# Side-chain replacements in a minibinder against a bacterial cupin

The target was a bacterial Cupin 2 conserved barrel domain-containing protein.

Target sequence: MKEIEFIQTARQTIAIIIRASYSPRETTFISPNTHEQQVGFVVYPAQGYIQAHKHVPIERHIKSTSETLVVRKGRAEALLYDDNQELIAERILELGDILVLVSGGHGFRMLEDTVLLEIKQGPYTSLAEKEHFQ

Starting minibinder: SKTFEITITDAQEEIARKAAAEYFKEHPDVKLEVSFEEEDGEKVVVINIGGDSTFNEAFAFVDFIIERIYKEDPNAKNIKVNINDR

A model of the two together, with the target as the first chain:
């Protein structure tokens, strides 16, 4: 079963789809280091321990508004577009599936009553961050 | 072990093979295991993510192959790229 899919064009990754069935046996990273959102799985057995720590503040220059969506309820069809607004992929997302939106454009068609958890690059601005097309 | 897999057409196989050869000529220090296989009647480029290789080295190769296929095959579309456990 193909649990992780990259939606890829000639020069960019549009999205990464991680199916709910994906459960790696060890800590695994699945995003290239050039992506502004880093995605990975941290895996420990029962009674494993991660030492308490904090992250030192670091200034980063980020241009994209990347986001990650998790299907919490229902089913949705993701419509994925390149930078020329051409539809390049359609994928059905099921309960627990994760969609990492890296670049390009996207839209959704809800196949059922659906709840998507959205994790998105912040901070929030009052600037127009979306451009609609079609 | 984990692999990247690029699903390609018959028309794209020679493009991918030439691109792979070009990539290794231009990057002599890269140690990626790459094979051209067939799965369920479809041609697949398989790139091993393991050993001394890193995820990012494998992905750079994938990105290069994809770019060359799109550049040289005017009918290229919807090229599938997956990570699989083998």
């Amino acid at each position: 079963m193909k649990e992780i899919e990259f939606i890829q064009t000639a020069r960019q990754t549009i999205a990464i789809i991680i199916r709910a069935s994906y459960s790696p046996r060890e800590t695994t990273f699945i995003s290239p280091n050039t992506h502004e959102q880093q995605v990975g799985f941290v895996v420990y057995p029962a009674q494993g321990y991660i030492q308490a720590h904090k992250h030192v503040p670091i200034e980063r220059h980020i241009k994209s508004t990347s986001e990650t969506l998790v299907v919490r309820k229902g089913r949705a069809e993701a419509l994925l577009y390149d930078d020329n607004q051409e539809l390049i992929a359609e994928r059905i997302l099921e309960l627990g599936d994760i969609l990492v939106l890296v670049s390009g454009g996207h839209g959704f068609r809800m196949l059922e009553d659906t709840v998507l958890l959205e994790i998105k690059q912040g901070p929030y601005t009052s600037l127009a961050e979306k451009e609609h097309f079609q | 072990s984990k692999t990247f897999e690029i699903t390609i057409t018959d028309a794209q196989e020679e493009i991918a093979r030439k691109a792979a050869a070009e990539y290794f000529k231009e990057h002599p220090d890269v140690k990626l295991e790459v094979s051209f296989e067939e799965e369920d009647g479809e041609k697949v480029v398989v790139i091993n993510i393991g050993g001394d290789s890193t995820f990012n080295e494998a992905f750079a190769f994938v990105d290069f192959i994809i770019e060359r296929i799109y550049k040289e095959d005017p009918n290229a579309k919807n090229i599938k790229v997956n990570i699989n456990d083998r």

Every structure here, and every verdict on whether binding rose, fell or held steady, came from computation rather than measurement.

## 1. Proline in place of Ile83

We began on the binder's fourth strand, with proline in place of Ile83. The isoleucine lay against target Ile4 and Phe6, and its backbone was hydrogen-bonded to that of Ile4.

This mutant ranked far lower than the starting design, which remained our baseline, the best design so far. It could not be placed reliably on the target. Proline lacks an amide hydrogen and fits poorly in strands, so it probably disrupted the pairing of the two backbones.

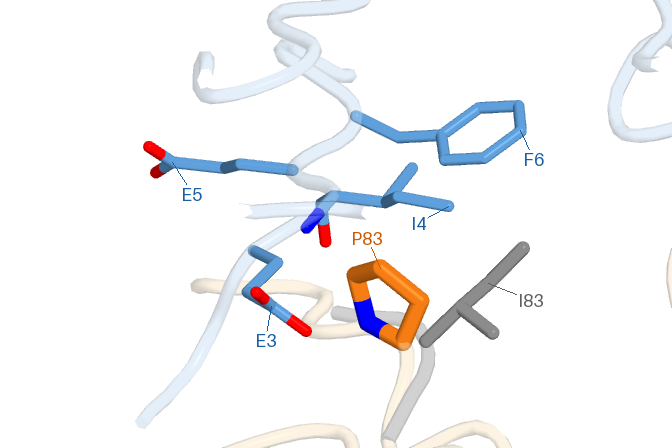
Proline (orange) in place of Ile83 (gray), with the mutant laid onto the earlier design's pose and target Glu3, Ile4, Glu5 and Phe6 in blue. These views use one predicted model apiece and draw its polar contacts as dashes; the text follows the consensus of the predictions, so the two can differ.

## 2. Asparagine in place of Tyr70

Next came asparagine in place of Tyr70, on the binder's second helix, where the tyrosine rested on target loop residues Thr9 and Ala10.

Predicted affinity was far lower, and the tyrosine stayed. No trustworthy bound arrangement emerged, but a short, polar amide was presumably unable to cover the loop as the broad ring had.

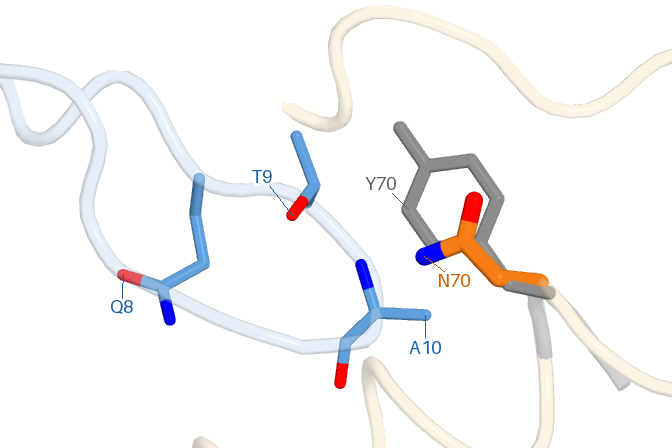
Asparagine in place of Tyr70, with target Gln8, Thr9 and Ala10.

## 3. Serine in place of Phe55

Toward the other end of that helix, Phe55 leaned on another target loop, at Ile30, Ser31 and Pro32. What happened with serine in its place?

The mutant ranked lower and was set aside. Its position on the target was uncertain, so we could only infer that the small hydroxyl side chain left a largely nonpolar patch uncovered.

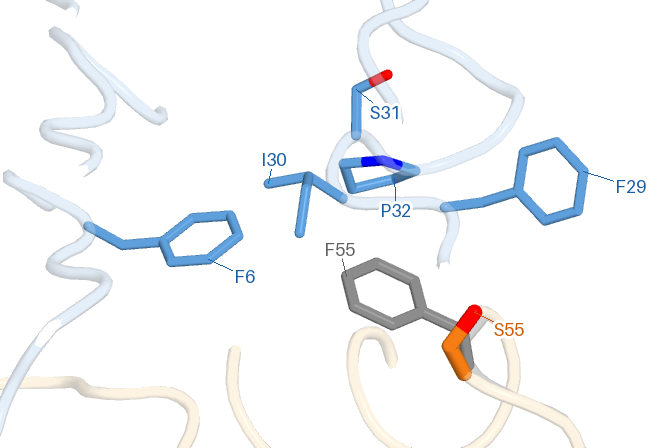
Serine in place of Phe55, with target Phe6, Phe29, Ile30, Ser31 and Pro32.

## 4. Glutamine in place of Asp63

In the middle of the same helix, we looked at glutamine in place of Asp63. The aspartate had formed a hydrogen bond with target Gln8.

The replacement was predicted to boost binding, and this mutant became the baseline. Yet Gln63 only grazed target Gln8 and Ala10, and binder Ile66 lost its packing against Gln8, so the contacts did not explain the gain. Perhaps glutamine helped because it suits a helix better than aspartate, or because a neutral group is easier to shield from water.

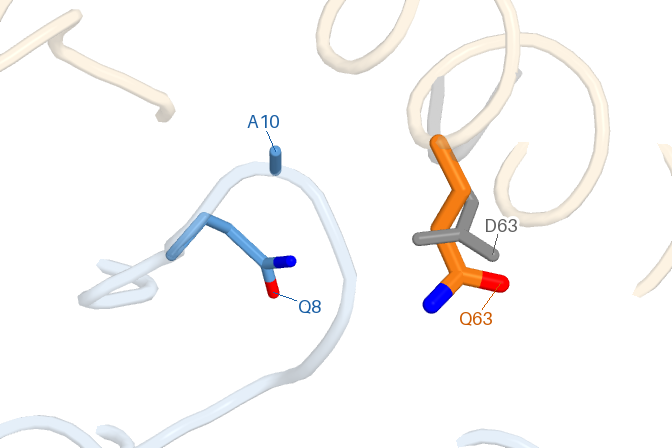
Glutamine in place of Asp63, with target Gln8 and Ala10.

## 5. Asparagine in place of Phe59

One helical turn away, the next mutant carried asparagine in place of Phe59. That ring spanned Phe6 and Gln8 on the target's strand and Pro32 in its loop.

Against the new baseline it ranked far lower, and we kept the phenylalanine. There was no dependable model of the complex to inspect. Most likely the ring had filled a hydrophobic space between strand and loop, for which asparagine was too small and too polar.

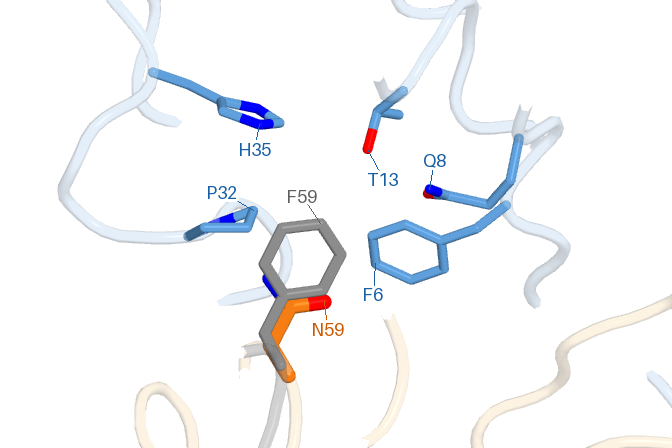
Asparagine in place of Phe59, with target Phe6, Gln8, Thr13, Pro32 and His35.

## 6. Histidine in place of Asn56

Then we turned to a polar contact on the second helix, with histidine in place of Asn56. The asparagine sat against target Asn33 and hydrogen-bonded to its backbone.

Predicted affinity was lower, leaving the baseline unchanged. His56 still lay against Asn33, and binder Ile66 regained its packing on target Gln8, but the hydrogen bond was gone. Histidine can form such bonds too, so its ring probably had the wrong geometry for this one.

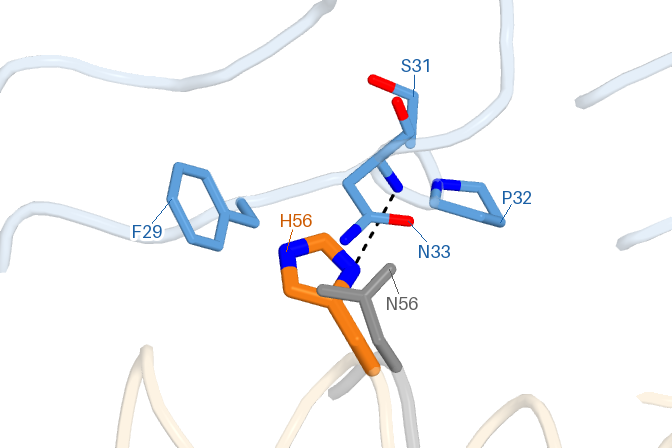
Histidine in place of Asn56, with target Phe29, Ser31, Pro32 and Asn33.

## 7. Glutamate in place of Ala11

Over on the binder's first helix came glutamate in place of Ala11, a residue with no consistent contact with the target.

The ranking stayed about the same, and the replacement was not carried forward. Glutamate found no lasting partner on the target either, which suggested that its added size and charge lay too far from the interface to matter.

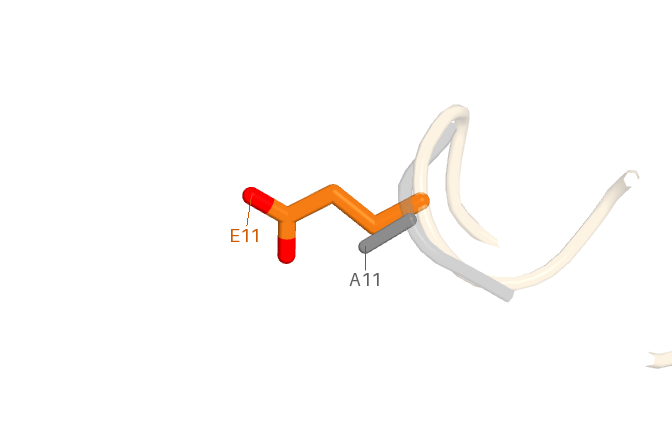
Glutamate in place of Ala11, with no target residue near enough to be drawn.

## 8. Phenylalanine in place of Ile83

Back on the fourth strand, we had phenylalanine in place of Ile83. In the current baseline, the isoleucine touched target Ile4, Phe6 and Ile30, while its backbone paired with Ile4.

This mutant ranked higher and took over as the baseline. Phe83 preserved the backbone hydrogen bond and those contacts, and also reached target Thr28. Elsewhere, binder Lys2 gained a salt bridge to target Glu26 and binder Asp85 settled against target Tyr22, although binder Asn82 lost its hydrogen bond to the backbone of target Ile4. The larger ring plausibly filled the nonpolar space more fully while, unlike proline, allowing the strands to pair.

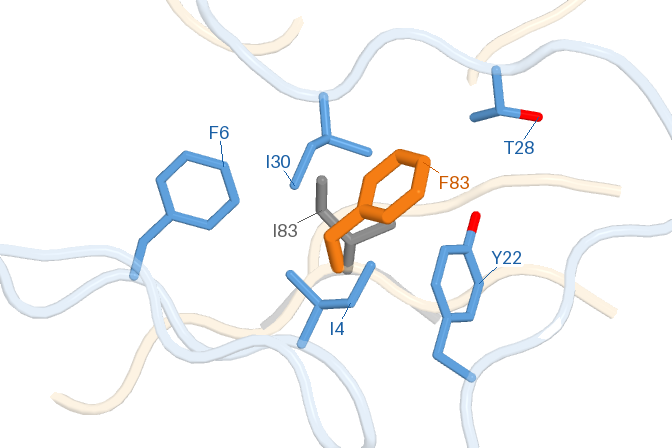
Phenylalanine in place of Ile83, with target Ile4, Phe6, Tyr22, Thr28 and Ile30.

## 9. Glutamate in place of Asn84

Next door on the strand, Asn84 only brushed the target's Lys2. What did glutamate do in its place?

Predicted affinity was essentially unchanged, so the asparagine stayed. Glu84 did form a salt bridge with that lysine. An exposed charge pair often gains little over the same charges surrounded by water, which may be why the new bridge made so little difference.

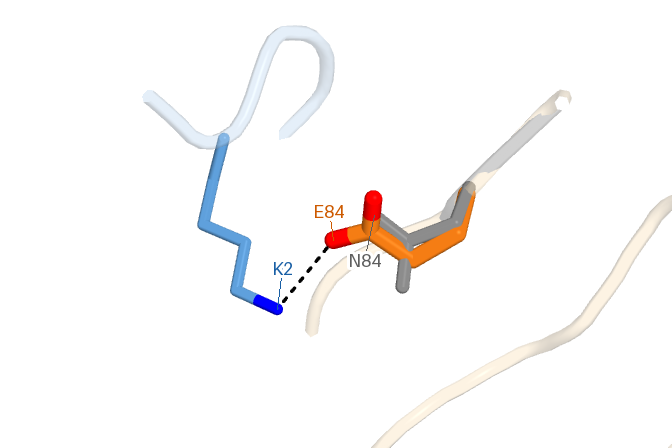
Glutamate in place of Asn84, with target Lys2.

## 10. Lysine in place of Asn56

We returned to the second helix for lysine in place of Asn56, which still rested on target Asn33 and bonded to its backbone.

This was predicted to diminish binding sharply, and the baseline stood. Lys56 made only glancing contact with Asn33, without the hydrogen bond. Histidine and lysine had now both lost that bond, pointing to a need for a short, precisely placed amide. Lysine also gave up the close packing and added a charge, either of which may have added to the cost.

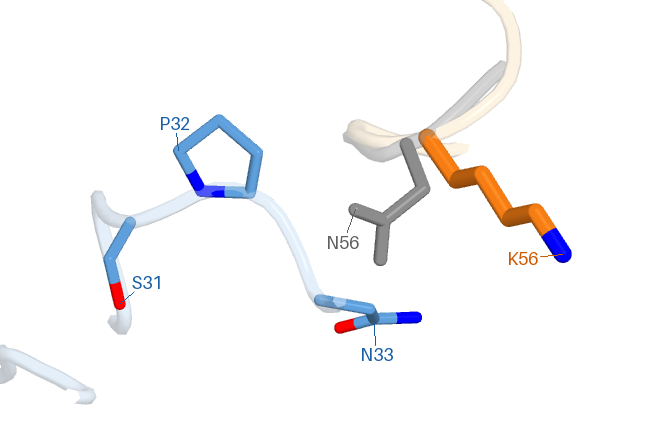
Lysine in place of Asn56, with target Ser31, Pro32 and Asn33.

## 11. Leucine in place of Val81

The next replacement put leucine in place of Val81, on the fourth strand. Valine shared a backbone hydrogen bond with target Phe6 and nestled against Phe6 and Gln8.

The two designs ranked about level, and valine was retained. Leu81 reproduced those interactions, while binder Phe83 lost its contact with target Phe6. Apparently the site tolerated a slightly larger aliphatic group without rewarding it.

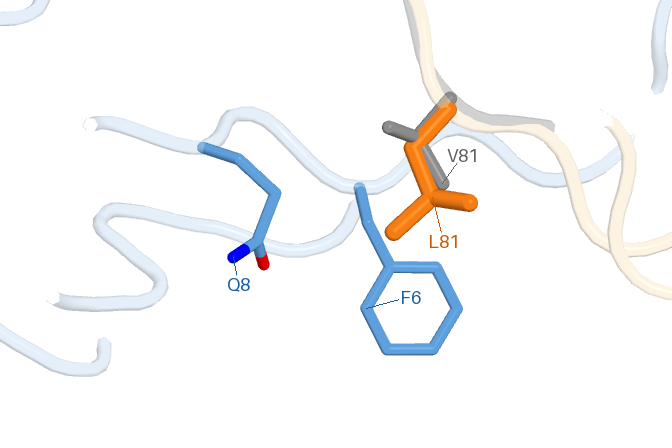
Leucine in place of Val81, with target Phe6 and Gln8.

## 12. Isoleucine in place of Asn84

Farther along that strand came isoleucine in place of Asn84, the residue that just skimmed target Lys2.

Predicted affinity was higher, and we had a new baseline. Ile84 packed against the lysine, whose salt bridges to binder Glu5 and Glu39 disappeared. The new packing was not necessarily the cause of the gain. Isoleucine branches at its beta carbon and favors strands much more than asparagine does, so it may have steadied the segment that paired with the target.

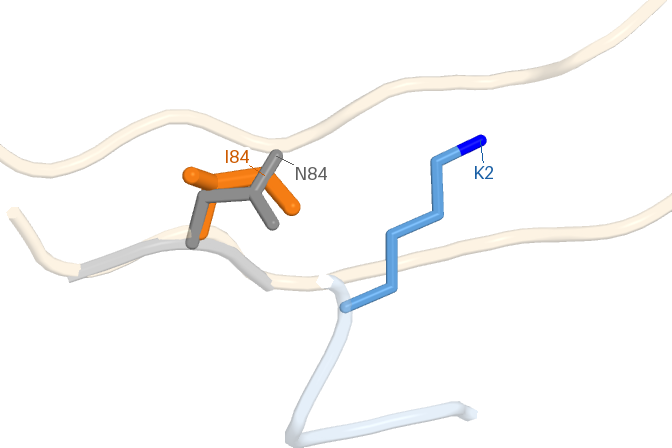
Isoleucine in place of Asn84, with target Lys2.

## 13. Phenylalanine in place of Ile66

On the second helix, Ile66 made only faint contact with target Thr9 and Ala10. This mutant had phenylalanine in its place.

It ranked lower and was dropped. Phe66 pressed against target Gln8, while binder Val81 lost its own contact with that residue. The ring seemed to compete with a neighbor for surface that was already covered.

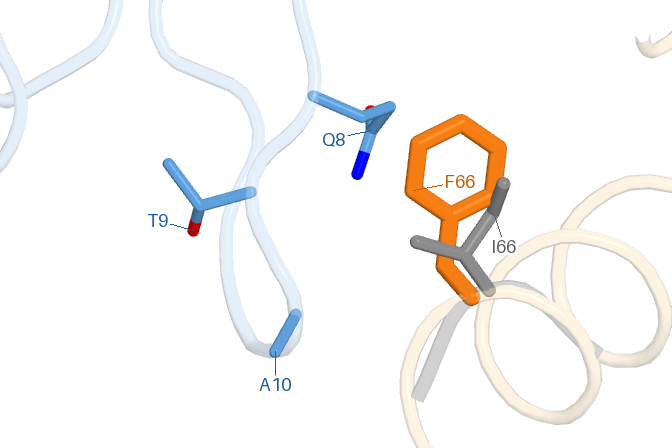
Phenylalanine in place of Ile66, with target Gln8, Thr9 and Ala10.

## 14. Histidine in place of Ile84

Then came histidine in place of Ile84, the strand residue now lying against target Lys2.

The replacement was predicted to diminish binding, so isoleucine remained. His84 still packed against the lysine, but neighboring Asp85 lost a hydrogen bond to target Tyr22. Touching the lysine was evidently not enough. Histidine, with no beta branch, may have held this end of the strand less well.

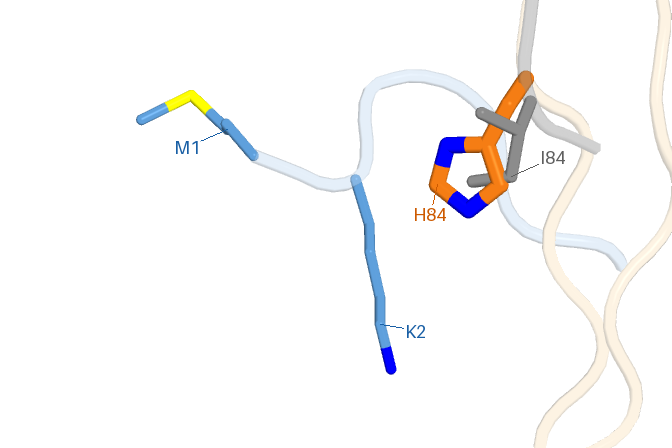
Histidine in place of Ile84, with target Met1 and Lys2.

## 15. Valine in place of Ile84

And what about valine in place of Ile84? This shortened the side chain that rested on target Lys2 by one carbon.

Predicted affinity held roughly steady, and the baseline kept its isoleucine. Val84 had no persistent target contact, but binder Glu5 and Glu39 recovered their salt bridges to target Lys2, and binder Phe83 picked up contact with target Thr28. Those changes may have compensated. Still, the simplest reading of all the variants here was that beta branching mattered more than direct contact.

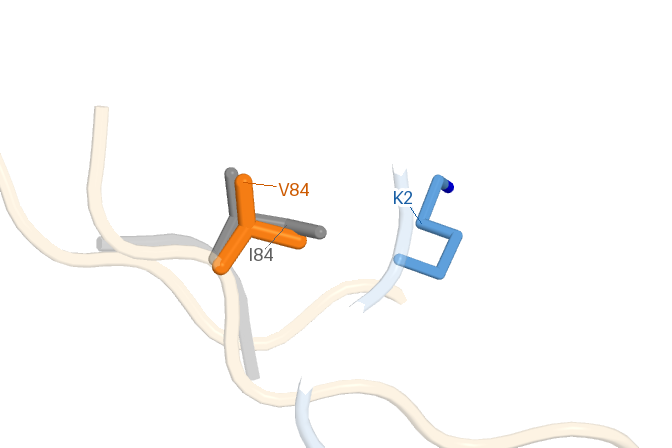
Valine in place of Ile84, with target Lys2.

## 16. Glutamine in place of Glu67

Glutamine in place of Glu67 removed a charge from the second helix. The glutamate had lightly touched target Ala10 and Arg11.

The mutant ranked about even with the baseline and was not adopted. Gln67 grazed only Ala10. Any attraction between the glutamate and the arginine had probably been too loose to contribute much.

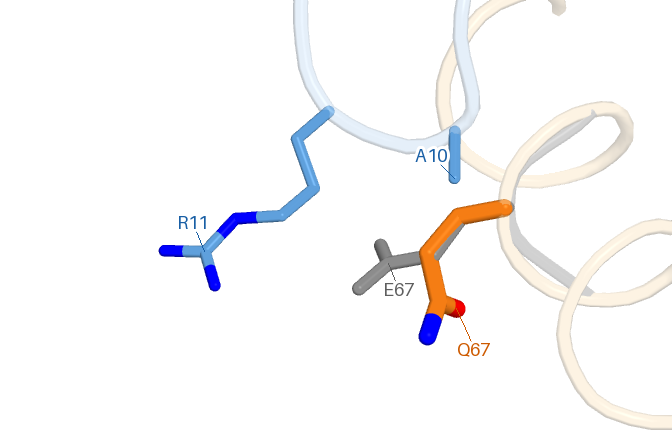
Glutamine in place of Glu67, with target Ala10 and Arg11.

## 17. Tryptophan in place of Phe83

On the fourth strand, we considered tryptophan in place of Phe83. The phenylalanine lay among target Ile4, Phe6 and Ile30, with its backbone bonded to that of Ile4.

Predicted affinity was lower, and phenylalanine stayed. Trp83 kept the backbone bond and the contacts with Ile4 and Phe6, but lost Ile30. Meanwhile, binder Lys2 gained a hydrogen bond to target Thr28, and binder Phe55 reached target Phe6. The double ring was probably too bulky to sit as phenylalanine had, forcing its surroundings to adjust.

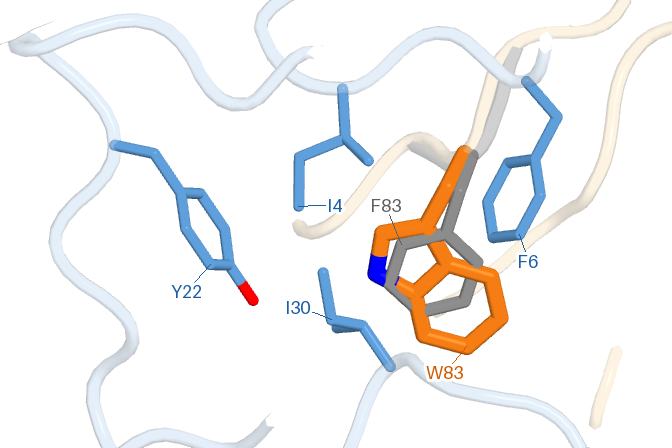
Tryptophan in place of Phe83, with target Ile4, Phe6, Tyr22 and Ile30.

## What this target wanted from a binder

The best design overall came from mutant 12, with glutamine in place of Asp63, phenylalanine in place of Ile83 and isoleucine in place of Asn84. It ranked far higher than the start, and its interface was predicted with confidence.

Final sequence: SKTFEITITDAQEEIARKAAAEYFKEHPDVKLEVSFEEEDGEKVVVINIGGDSTFNEAFAFVQFIIERIYKEDPNAKNIKVNFIDR

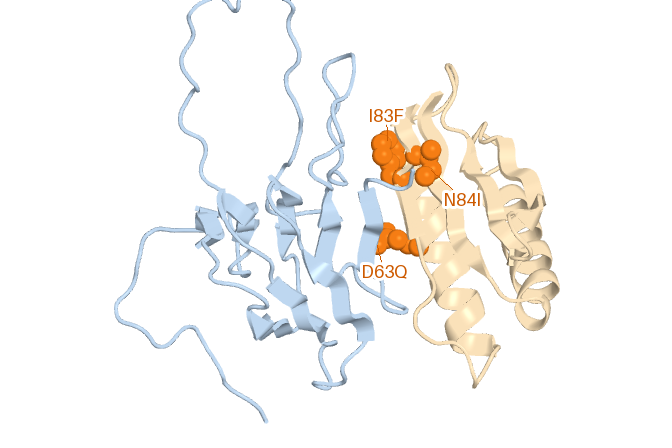
The whole final complex, with the target in pale blue, the binder in pale orange and the side chains of Gln63, Phe83 and Ile84 as orange spheres.

So what did the predictions favor? First, they favored a binder strand paired with the target's, through backbone hydrogen bonds from positions 81 and 83 to target Phe6 and Ile4, respectively. Valine or leucine served at 81. At 83, phenylalanine ranked above both the smaller isoleucine and the larger tryptophan, and at 84 the preference was for beta-branched isoleucine or valine.

Second, they favored a helix with an aromatic face: Phe55 against the target loop from Ile30 to Pro32, Phe59 across target Phe6, Gln8 and Pro32, and Tyr70 over target Thr9 and Ala10. That helix did best with asparagine at 56, bonded to the backbone of target Asn33, and with glutamine rather than aspartate at 63.

The predictions argued against proline in the pairing strand, small polar substitutes for the helix's rings, histidine or lysine at 56, phenylalanine at 66 and histidine at 84. Adding or removing a negative charge at binder positions 11, 67 and 84 left predicted affinity about where it was, even when a new salt bridge appeared.